# Substitutions in a minibinder against a Methylobacterium response regulator

The starting design is a 65-residue minibinder with three helices, and the model finds no reliable placement for it on its target, a response regulator from Methylobacterium. Every structure and outcome here is computed, and none rests on a binding measurement.

Target sequence: MPDSSVLVVDDHPVILRACGMVFEEAHAAVYCASDVEEGYRCFVANRPAVVVADLTYRDGSLSGLALIARIRALAPEARILVFSMHDDPTVVARALAAGATGYLLKDTTTSDLLAAFHRVRAGMLSIDHRLAIARREAMPHRFRQDIRQDTRHHTRSLS

Starting design: NDKDELKELLKNSDEETYVWFLFFILYKLEKKRIKNGGKEVVYLTKEEQEEVIKDFLEFMKEEEQ

Predicted complex (target, then binder):
């Protein structure tokens, strides 16, 4: 019996449908919820292996952050993948601090969504590559200096 | 444990502290990329996540002094 299950929480019917198709093709049992209260009740009832959650809902700006925190308070080992339009570093940081296991931007491929799902299911922290590419500009000066030193020791020179 | 300590620290912290936590994660990813010959790395194992949390908590204690 497959032990793979996913709860998708998003207030956009198109996202629920698209994610449902992707995860059903991957042979996961799929649960859907269209708001944070339904999402929490569904989590409690079904204890899915992974939660895929949006951050913003019609009832508030970032109510997905509260959902993540509630789930993690109930189930400290819960595996939560954020699937969001928000790329603001503060929003990303708050989601990860709330207990998200991964963060994926919605403008993505089926292949990347599935890869992120599998990493998160395994308990690996999974970060959208576009956020990793931008990290140098957002990183405090102290960390940028350390990375330059490591680059000189371990990597090919850029020409 | 360190995860519980992290939760307590961040519960009452400001946005700058959350952004510092993110930068510790990104720094770990970048060091991992360099160590792997520049190959893109977008994930941390559970052990690596624990290391990041420990390093971040140590950093925050030093800033208190």
């Amino acid at each position: 019996m497959p032990d793979s299950s996913v709860l998708v929480v998003d207030d956009h019917p198109v996202i629920l449908r698209a994610c449902g198709m992707v995860f059903e093709e991957a042979h996961a049992a799929v649960y859907c919820a269209s708001d944070v209260e339904e999402g929490y009740r569904c989590f409690v009832a079904n204890r899915p292996a992974v939660v895929v959650a949006d951050l913003t809902y019609r009832d508030g700006s970032l109510s997905g952050l509260a959902l993540i925190a509630r789930i993690r308070a109930l189930a400290p080992e819960a595996r939560i993948l954020v699937f969001s339009m928000h790329d603001d570093p503060t929003v990303v940081a708050r989601a990860l601090a709330a207990g998200a296991t991964g963060y994926l931007l919605k403008d993505t491929t089926t292949s990347d969504l599935l890869a992120a799902f599998h990493r998160v299911r395994a308990g690996m922290l999974s970060i959208d590559h576009r956020l990793a590419i931008a990290r140098r500009e957002a990183m405090p000066h102290r960390f940028r200096q350390d990375i330059r030193q490591d680059t000189r020791h371990h990597t090919r020179s850029l020409s | 444990n360190d995860k519980d300590e992290l939760k307590e620290l961040l519960k009452n912290s400001d946005e700058e502290t959350y952004v510092w936590f993110l930068f510790f994660i990104l720094y770990k990813l970048e060091k991992k990329r360099i160590k792997n010959g520049g190959k893109e790395v977008v994930y941390l194992t559970k052990e690596e996540q624990e290391e990041v949390i420990k390093d971040f908590l140590e950093f925050m204690k030093e800033e208190e002094q």

Each mutant is made from the best design so far, called the incumbent, and is compared with it. All substitutions are in the binder.

## K3->R and W20->D

K3 lies in helix 1 and W20 in helix 2, neither with contacts that can be assigned. What happens when they become arginine and aspartate?

Prediction: The mutant scores above the start and becomes the incumbent. It has a defined placement, with D20 forming a salt bridge to target R142 and R3 near the similarly charged target R72. The salt bridge looks like the more helpful change, but neither substitution is tested alone.

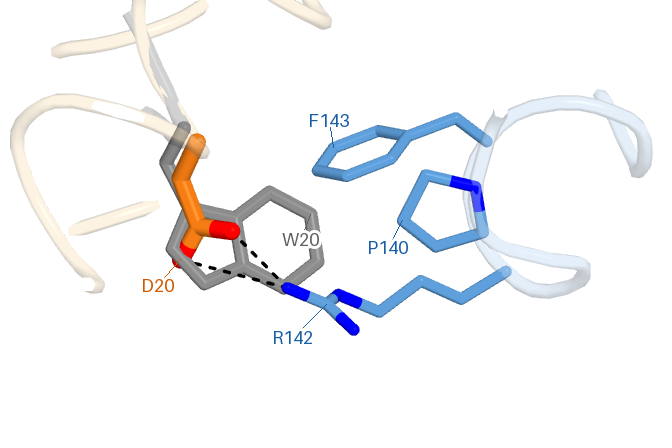
W20->D, with the old side chain gray, the new one orange, and target P140, R142 and F143 blue. The close-ups each come from a single predicted structure, whose polar contacts are dashed; the description keeps to bonds found in a majority of the models.

## D20->E

D20 pairs with target R142. How does glutamate, one carbon longer, compare?

Prediction: The two score about level, and D20 stays. E20 keeps the salt bridge, suggesting that either length serves. Added contacts, from binder Y27 to target D146 and from binder E30 and I34 to target I147, bring no evident benefit.

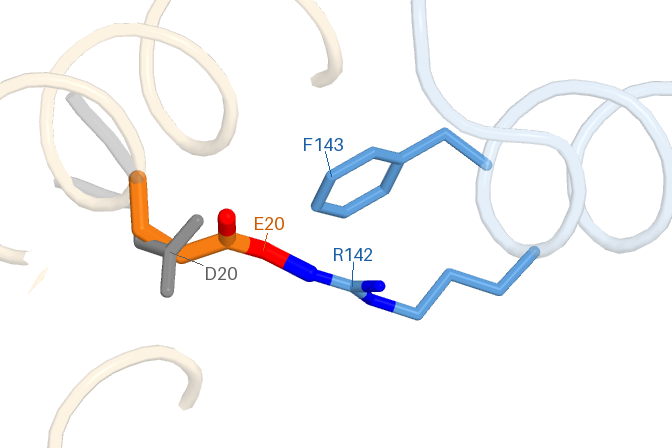
D20->E beside target R142 and F143.

## L22->E and R33->E

In helix 2, L22 rests against target P89, V92 and A93, while R33 sits near the positive target R136. What do two glutamates do here?

Prediction: The mutant is far less likely to bind, by the model, and is dropped. Its placement becomes uncertain. Putting a charge against the nonpolar patch at position 22 probably outweighs any relief of repulsion at 33, though the effects are not separated.

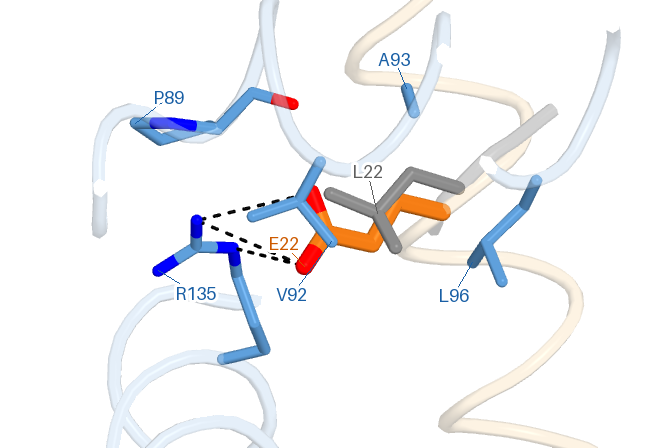
L22->E with target P89, V92, A93 and L96.

## Y18->A

Y18, in helix 2, lies against target A93, R94 and A97. What follows from cutting it back to a methyl group?

Prediction: The mutant is expected to be a stronger binder, and A18 is carried forward. It touches only target A93, and binder Y27 loses contact with target M139. Lost contacts do not explain a gain; perhaps the ring crowds this part of the interface.

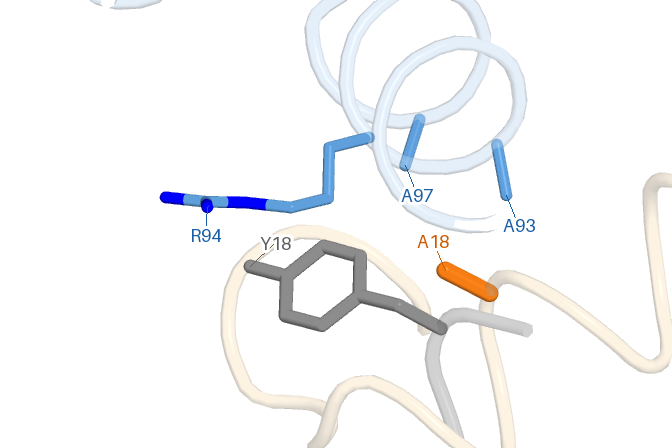
Y18->A facing target A93, R94 and A97.

## A18->R and L22->I

A18 touches target A93, and L22 meets target P89, V92 and A93. How do a long cation at 18 and leucine's isomer at 22 fare?

Prediction: The pair scores far below the incumbent and is discarded. The binder no longer settles in a dependable position. Arginine may crowd the site or repel target R94, and isoleucine's branch near the backbone may fit poorly. Either could be responsible.

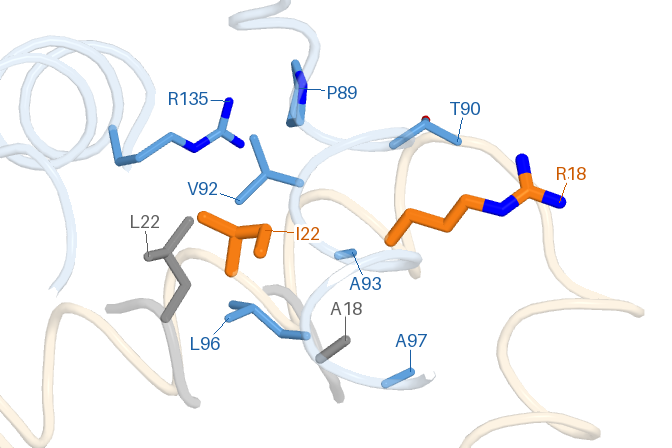
A18->R and L22->I with target P89, T90, V92, A93 and A97.

## Q49->E

Q49, in helix 3, hydrogen-bonds to the backbone of target G123 and contacts target L125. Does exchanging its amide for a carboxylate matter?

Prediction: The mutant underperforms in silico, so Q49 stays. E49 keeps the L125 contact but loses the hydrogen bond, probably because a carboxylate has no hydrogen to donate to a backbone carbonyl.

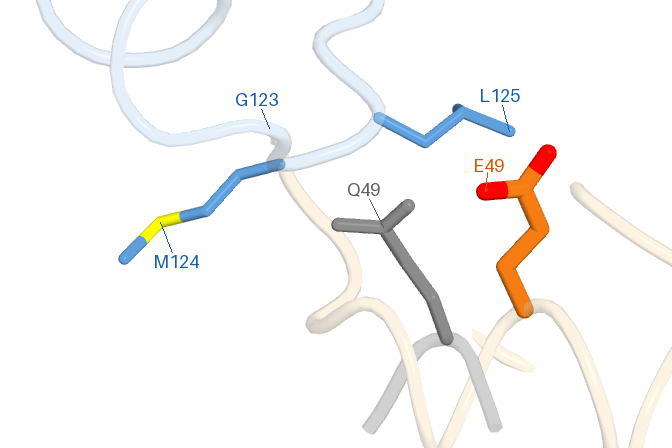
Q49->E next to target G123, M124 and L125.

## K7->R and F24->R

K7, in helix 1, has no lasting target contact, and F24, in helix 2, just grazes target I147. What does arginine at both positions bring?

Prediction: The mutant is inferior by the score and is not kept. It cannot be placed reliably. Replacing an aromatic ring with a charge near the target seems a likelier cause than the conservative change at 7, but neither is isolated.

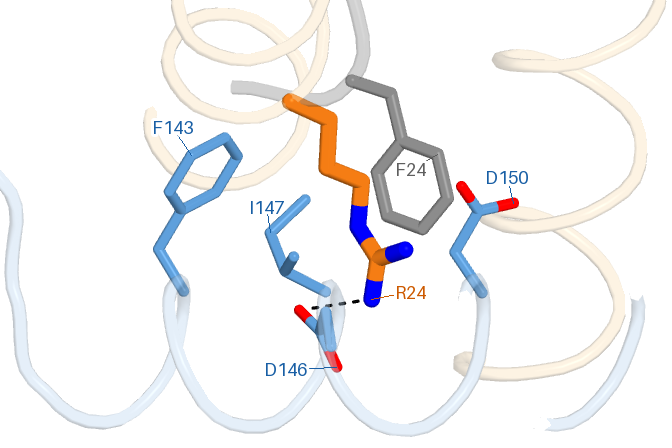
F24->R with target F143, D146, I147 and D150.

## Y27->L

Y27, in helix 2, contacts target D150 and T151 and hydrogen-bonds to the D150 backbone. How does leucine compare?

Prediction: The score is essentially unchanged, and Y27 remains. L27 lies against target M139 and I147 instead, so nonpolar packing may make up for the missing hydrogen bond.

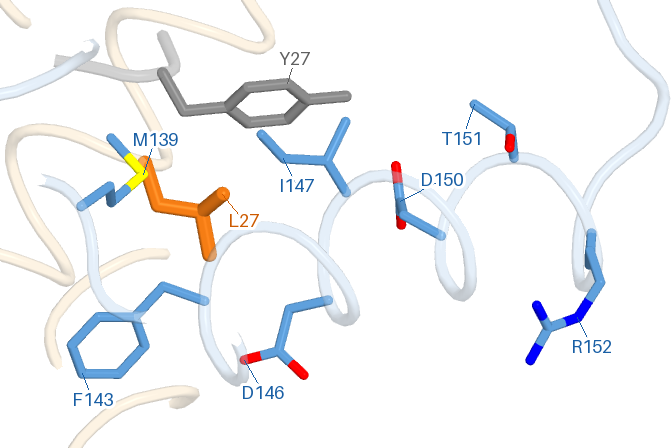
Y27->L among target M139, I147, D150 and T151.

## F23->L and I25->A

In helix 2, F23 meets target M139 and F143, and I25 meets target L125. What happens when both side chains shrink?

Prediction: This is expected to be a much weaker binder, and the incumbent stands. No trustworthy arrangement of the complex remains. Loss of hydrophobic surface is a plausible cause, although each substitution's share is unknown.

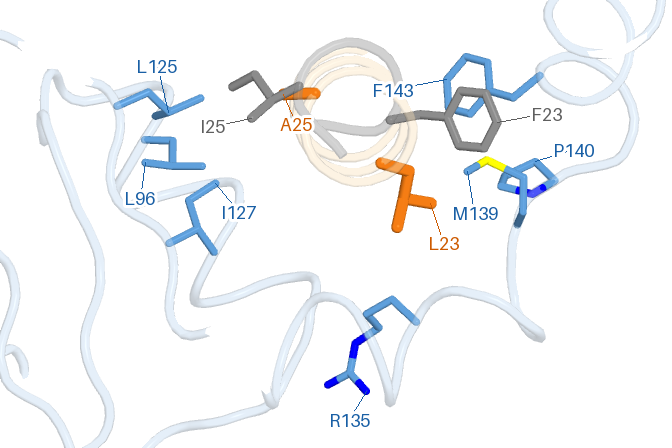
F23->L and I25->A with target L125, I127, M139 and F143.

## F23->Y and V42->N

F23 contacts target M139 and F143. V42, in the loop between helices 2 and 3, touches target H129 and shares a backbone hydrogen bond with target I127. What comes of making both more polar?

Prediction: The mutant far outperforms the incumbent in silico and replaces it. Y23 lies against target R135 and P140. N42 keeps the valine's contacts and adds hydrogen bonds to the backbone and side chain of H129. Nearby, binder E40 now reaches H129 and binder L44 reaches target L125. A better anchored loop may contribute, but the gain belongs to the pair.

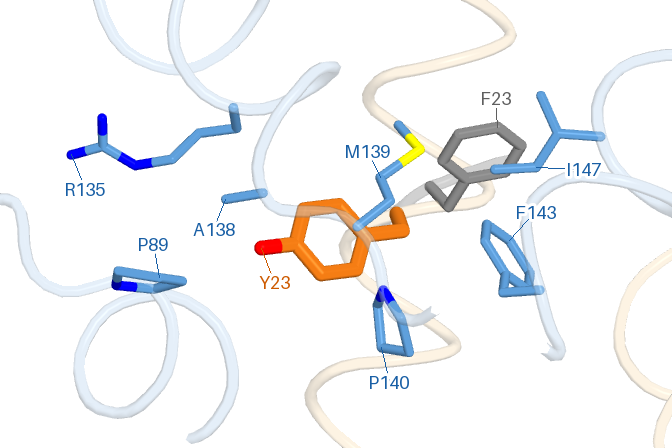
F23->Y with target R135, M139, P140 and F143.

## E40->M

The loop residue E40 leans on target H129. What is the effect of an uncharged, flexible methionine?

Prediction: By the model, the mutant is much less likely to bind, and E40 is retained. The binder's position becomes uncertain, a larger effect than the H129 contact can explain. Methionine may favor a different loop shape.

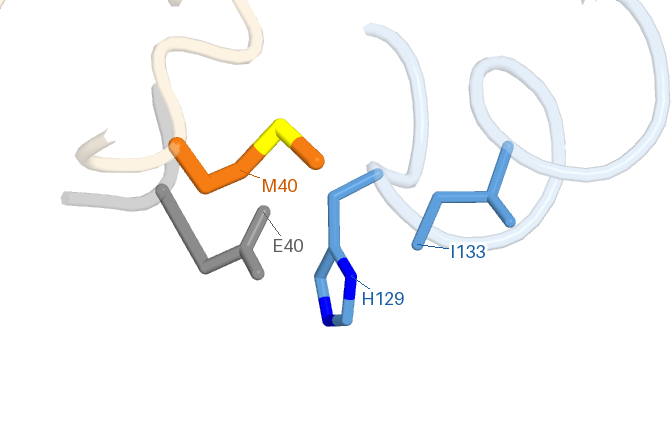
E40->M near target H129 and I133.

## Y43->W

Y43, in the same loop, sits against target R119 and M124. How does a larger aromatic ring do?

Prediction: It scores far below the incumbent, which keeps Y43. W43 touches the same residues, but binder N42 loses its hydrogen bonds to target H129, and binder E40 loses its contact there. The bulkier ring appears to displace the neighboring loop residues.

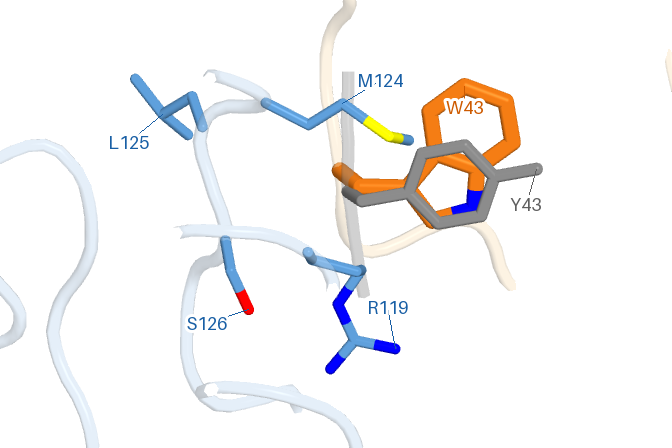
Y43->W with target R119, M124, L125 and S126.

## F59->L

F59, in helix 3, only brushes target R142. What does leucine change?

Prediction: A weaker binder is expected, so F59 stays. L59 has no persistent target contact, and the hydrogen bonds from binder N42 to target H129 disappear. The local contact explains little; phenylalanine may help support the binder's own fold.

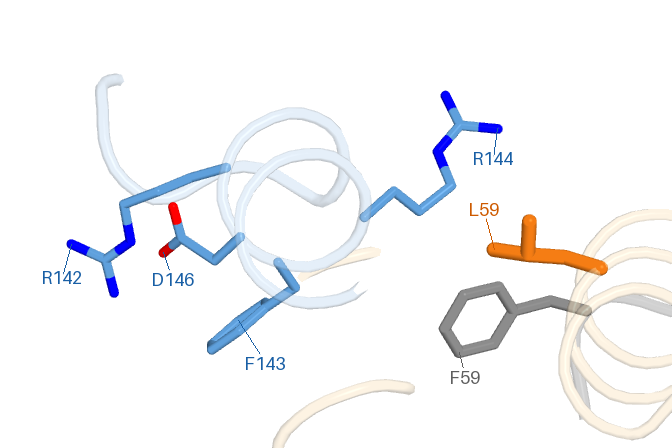
F59->L near target R142, F143, R144 and D146.

## E51->S and E63->D

Neither E51 nor E63, both in helix 3, keeps steady contact with the target. What results from shortening both?

Prediction: The mutant underperforms in silico and is set aside. D63 skims target S157, while binder Y27 loses target I147 and binder N42 loses its bond to the side chain of target H129. Serine and aspartate favor helices less than glutamate does, which could affect the interface indirectly.

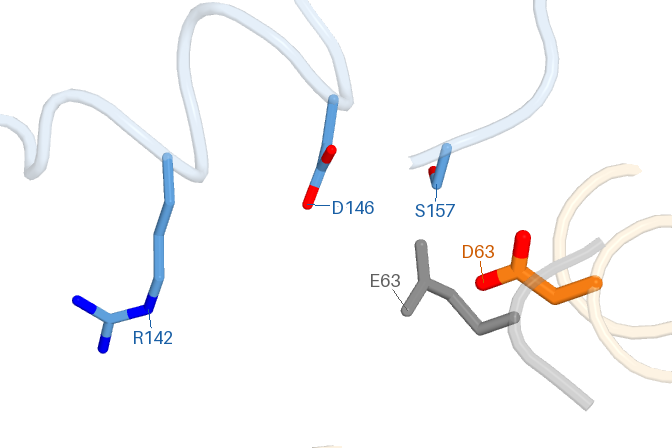
E63->D with target R142, D146 and S157.

## E15->D

E15, at the start of helix 2, touches target T90. How does the same charge on a shorter side chain fare?

Prediction: The mutant is superior by the score and becomes the incumbent. D15 keeps the T90 contact and forms a salt bridge with target R94, which also gains hydrogen bonds with binder L10 and S13. The shorter acid seems to hold the arginine where these neighbors can reach it.

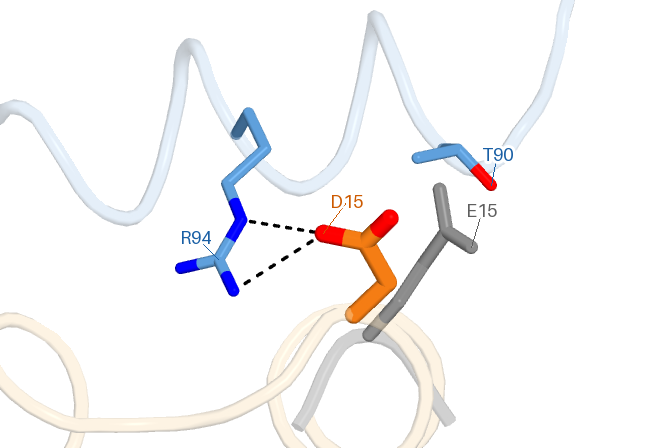
E15->D beside target T90 and R94.

## D4->E and E40->P

D4, in helix 1, has no regular target partner. E40 now touches target H129 and I133 and forms a salt bridge with target R136. What follows from a longer acid at 4 and proline at 40?

Prediction: The mutant roughly ties in silico, and the incumbent stays. E4 has no steady contact, and P40 keeps only H129. Binder L10 and A18 lose contacts with target R94, as does binder Y27 with target I147. Position 40 apparently can do without a charge, perhaps because proline's rigidity suits the loop.

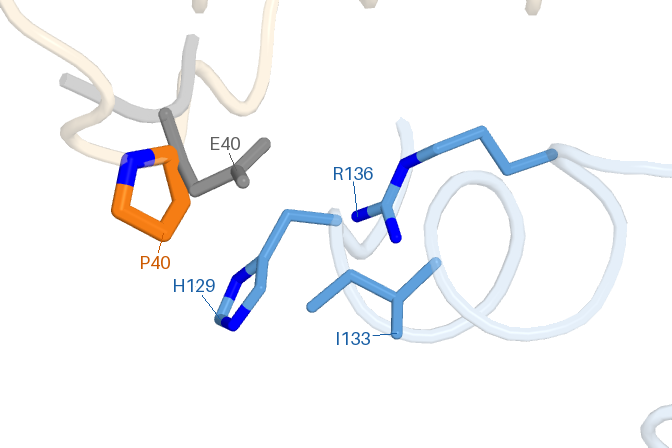
E40->P with target H129, I133 and R136.

## A18->I and N42->F

A18 now touches target R94. N42 contacts target R119 and hydrogen-bonds with target I127 and H129. What do larger hydrophobic residues do at both sites?

Prediction: The mutant scores below the incumbent and is not adopted. I18 meets target A93 and R94. F42 keeps the backbone bond to I127 and covers target H129, A132 and I133, without the hydrogen bonds to H129. Binder L10 and S13 lose their bonds to R94, and binder R3 approaches the positive target R72. The added packing probably fails to repay the lost polar contacts.

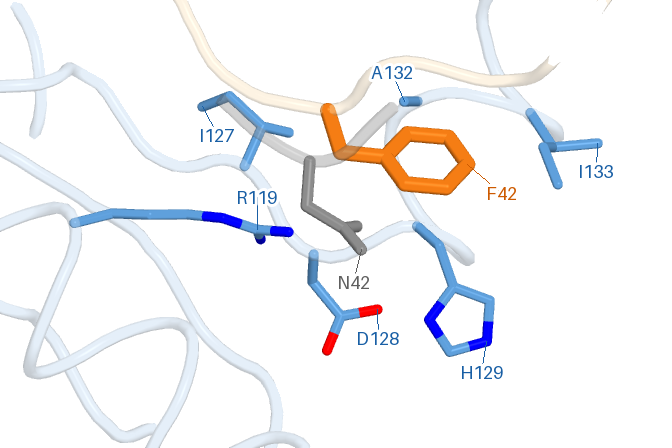
N42->F among target R119, I127, H129, A132 and I133.

## L26->N

L26, midway along helix 2, rests on target A132 and R135. How does a polar residue of similar size compare?

Prediction: The mutant is far inferior by the score, and L26 stays. N26 touches only R135. Elsewhere, binder L10, Y23 and E40 lose contacts with target R94, R135 and H129, respectively. An amide is probably a poor match for alanine's methyl group and arginine's hydrocarbon stem.

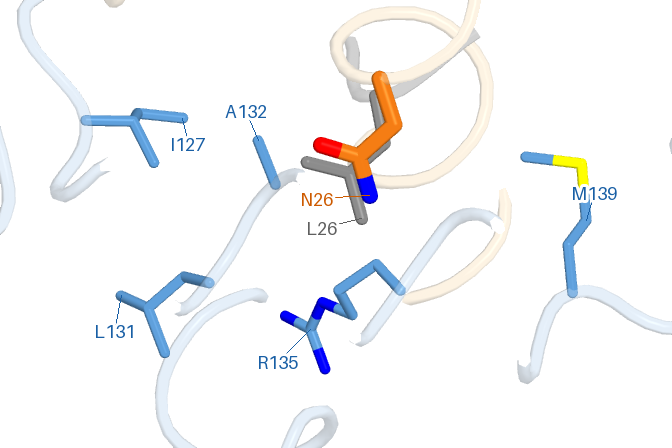
L26->N with target I127, L131, A132 and R135.

## L26->E and F59->M

L26 contacts target A132 and R135, while F59 lightly touches target R142. What happens with glutamate at 26 and methionine at 59?

Prediction: A much weaker binder is expected, and neither substitution is kept. E26 meets the same residues without forming a salt bridge, and M59 reaches target F143. Binder S13, L29 and R33 lose contacts with target R94, I127 and R136, respectively. Burying a charge at 26 is a likely cost, though removing F59 may add to it.

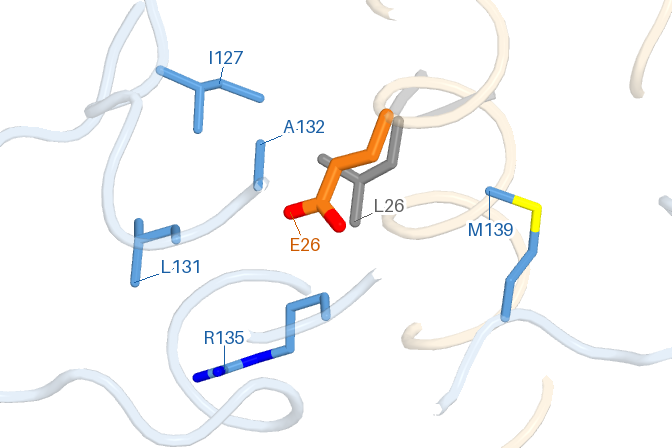
L26->E with target I127, L131, A132 and R135.

## The final design

The best design carries K3->R, E15->D, Y18->A, W20->D, F23->Y and V42->N. It scores far above the start, and its interface is predicted with confidence.

Final sequence: NDRDELKELLKNSDDETAVDFLYFILYKLEKKRIKNGGKEVNYLTKEEQEEVIKDFLEFMKEEEQ

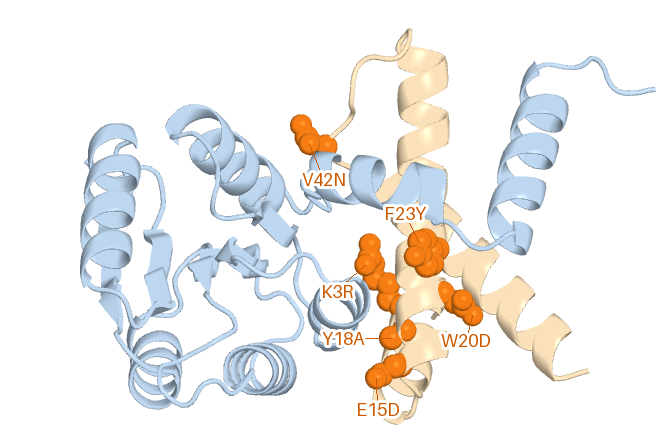
The whole final complex, with the target pale blue, the binder pale orange and side chains that differ from the start as orange spheres.

## What this target wants from a binder

The predictions favor a largely nonpolar face on helix 2. Leucine at 22 covers target P89, V92 and A93, isoleucine at 25 meets target L125, and leucine at 26 meets target A132 and R135. Aromatic rings at 23 and 24 lie against target F143. Of these positions, only 26 is tested alone.

Around that face, the model favors acids paired with target arginines: aspartate at 15 for R94, and aspartate or glutamate at 20 for R142. Small alanine does best at 18, while 27 accepts tyrosine or leucine.

The other predicted anchor runs from the binder's loop into helix 3. Backbone hydrogen bonds join binder 42 and 44 to target I127 and L125. The favored side chains are asparagine at 42 for target H129, tyrosine at 43 for target R119 and M124, and glutamine at 49 for the backbone of target G123.

The predictions argue against polar or charged residues in the nonpolar face, methionine at 40, tryptophan at 43 and glutamate at 49. They also favor leaving F59 and the E51 and E63 pair unchanged, even though these helix 3 residues have little direct contact with the target.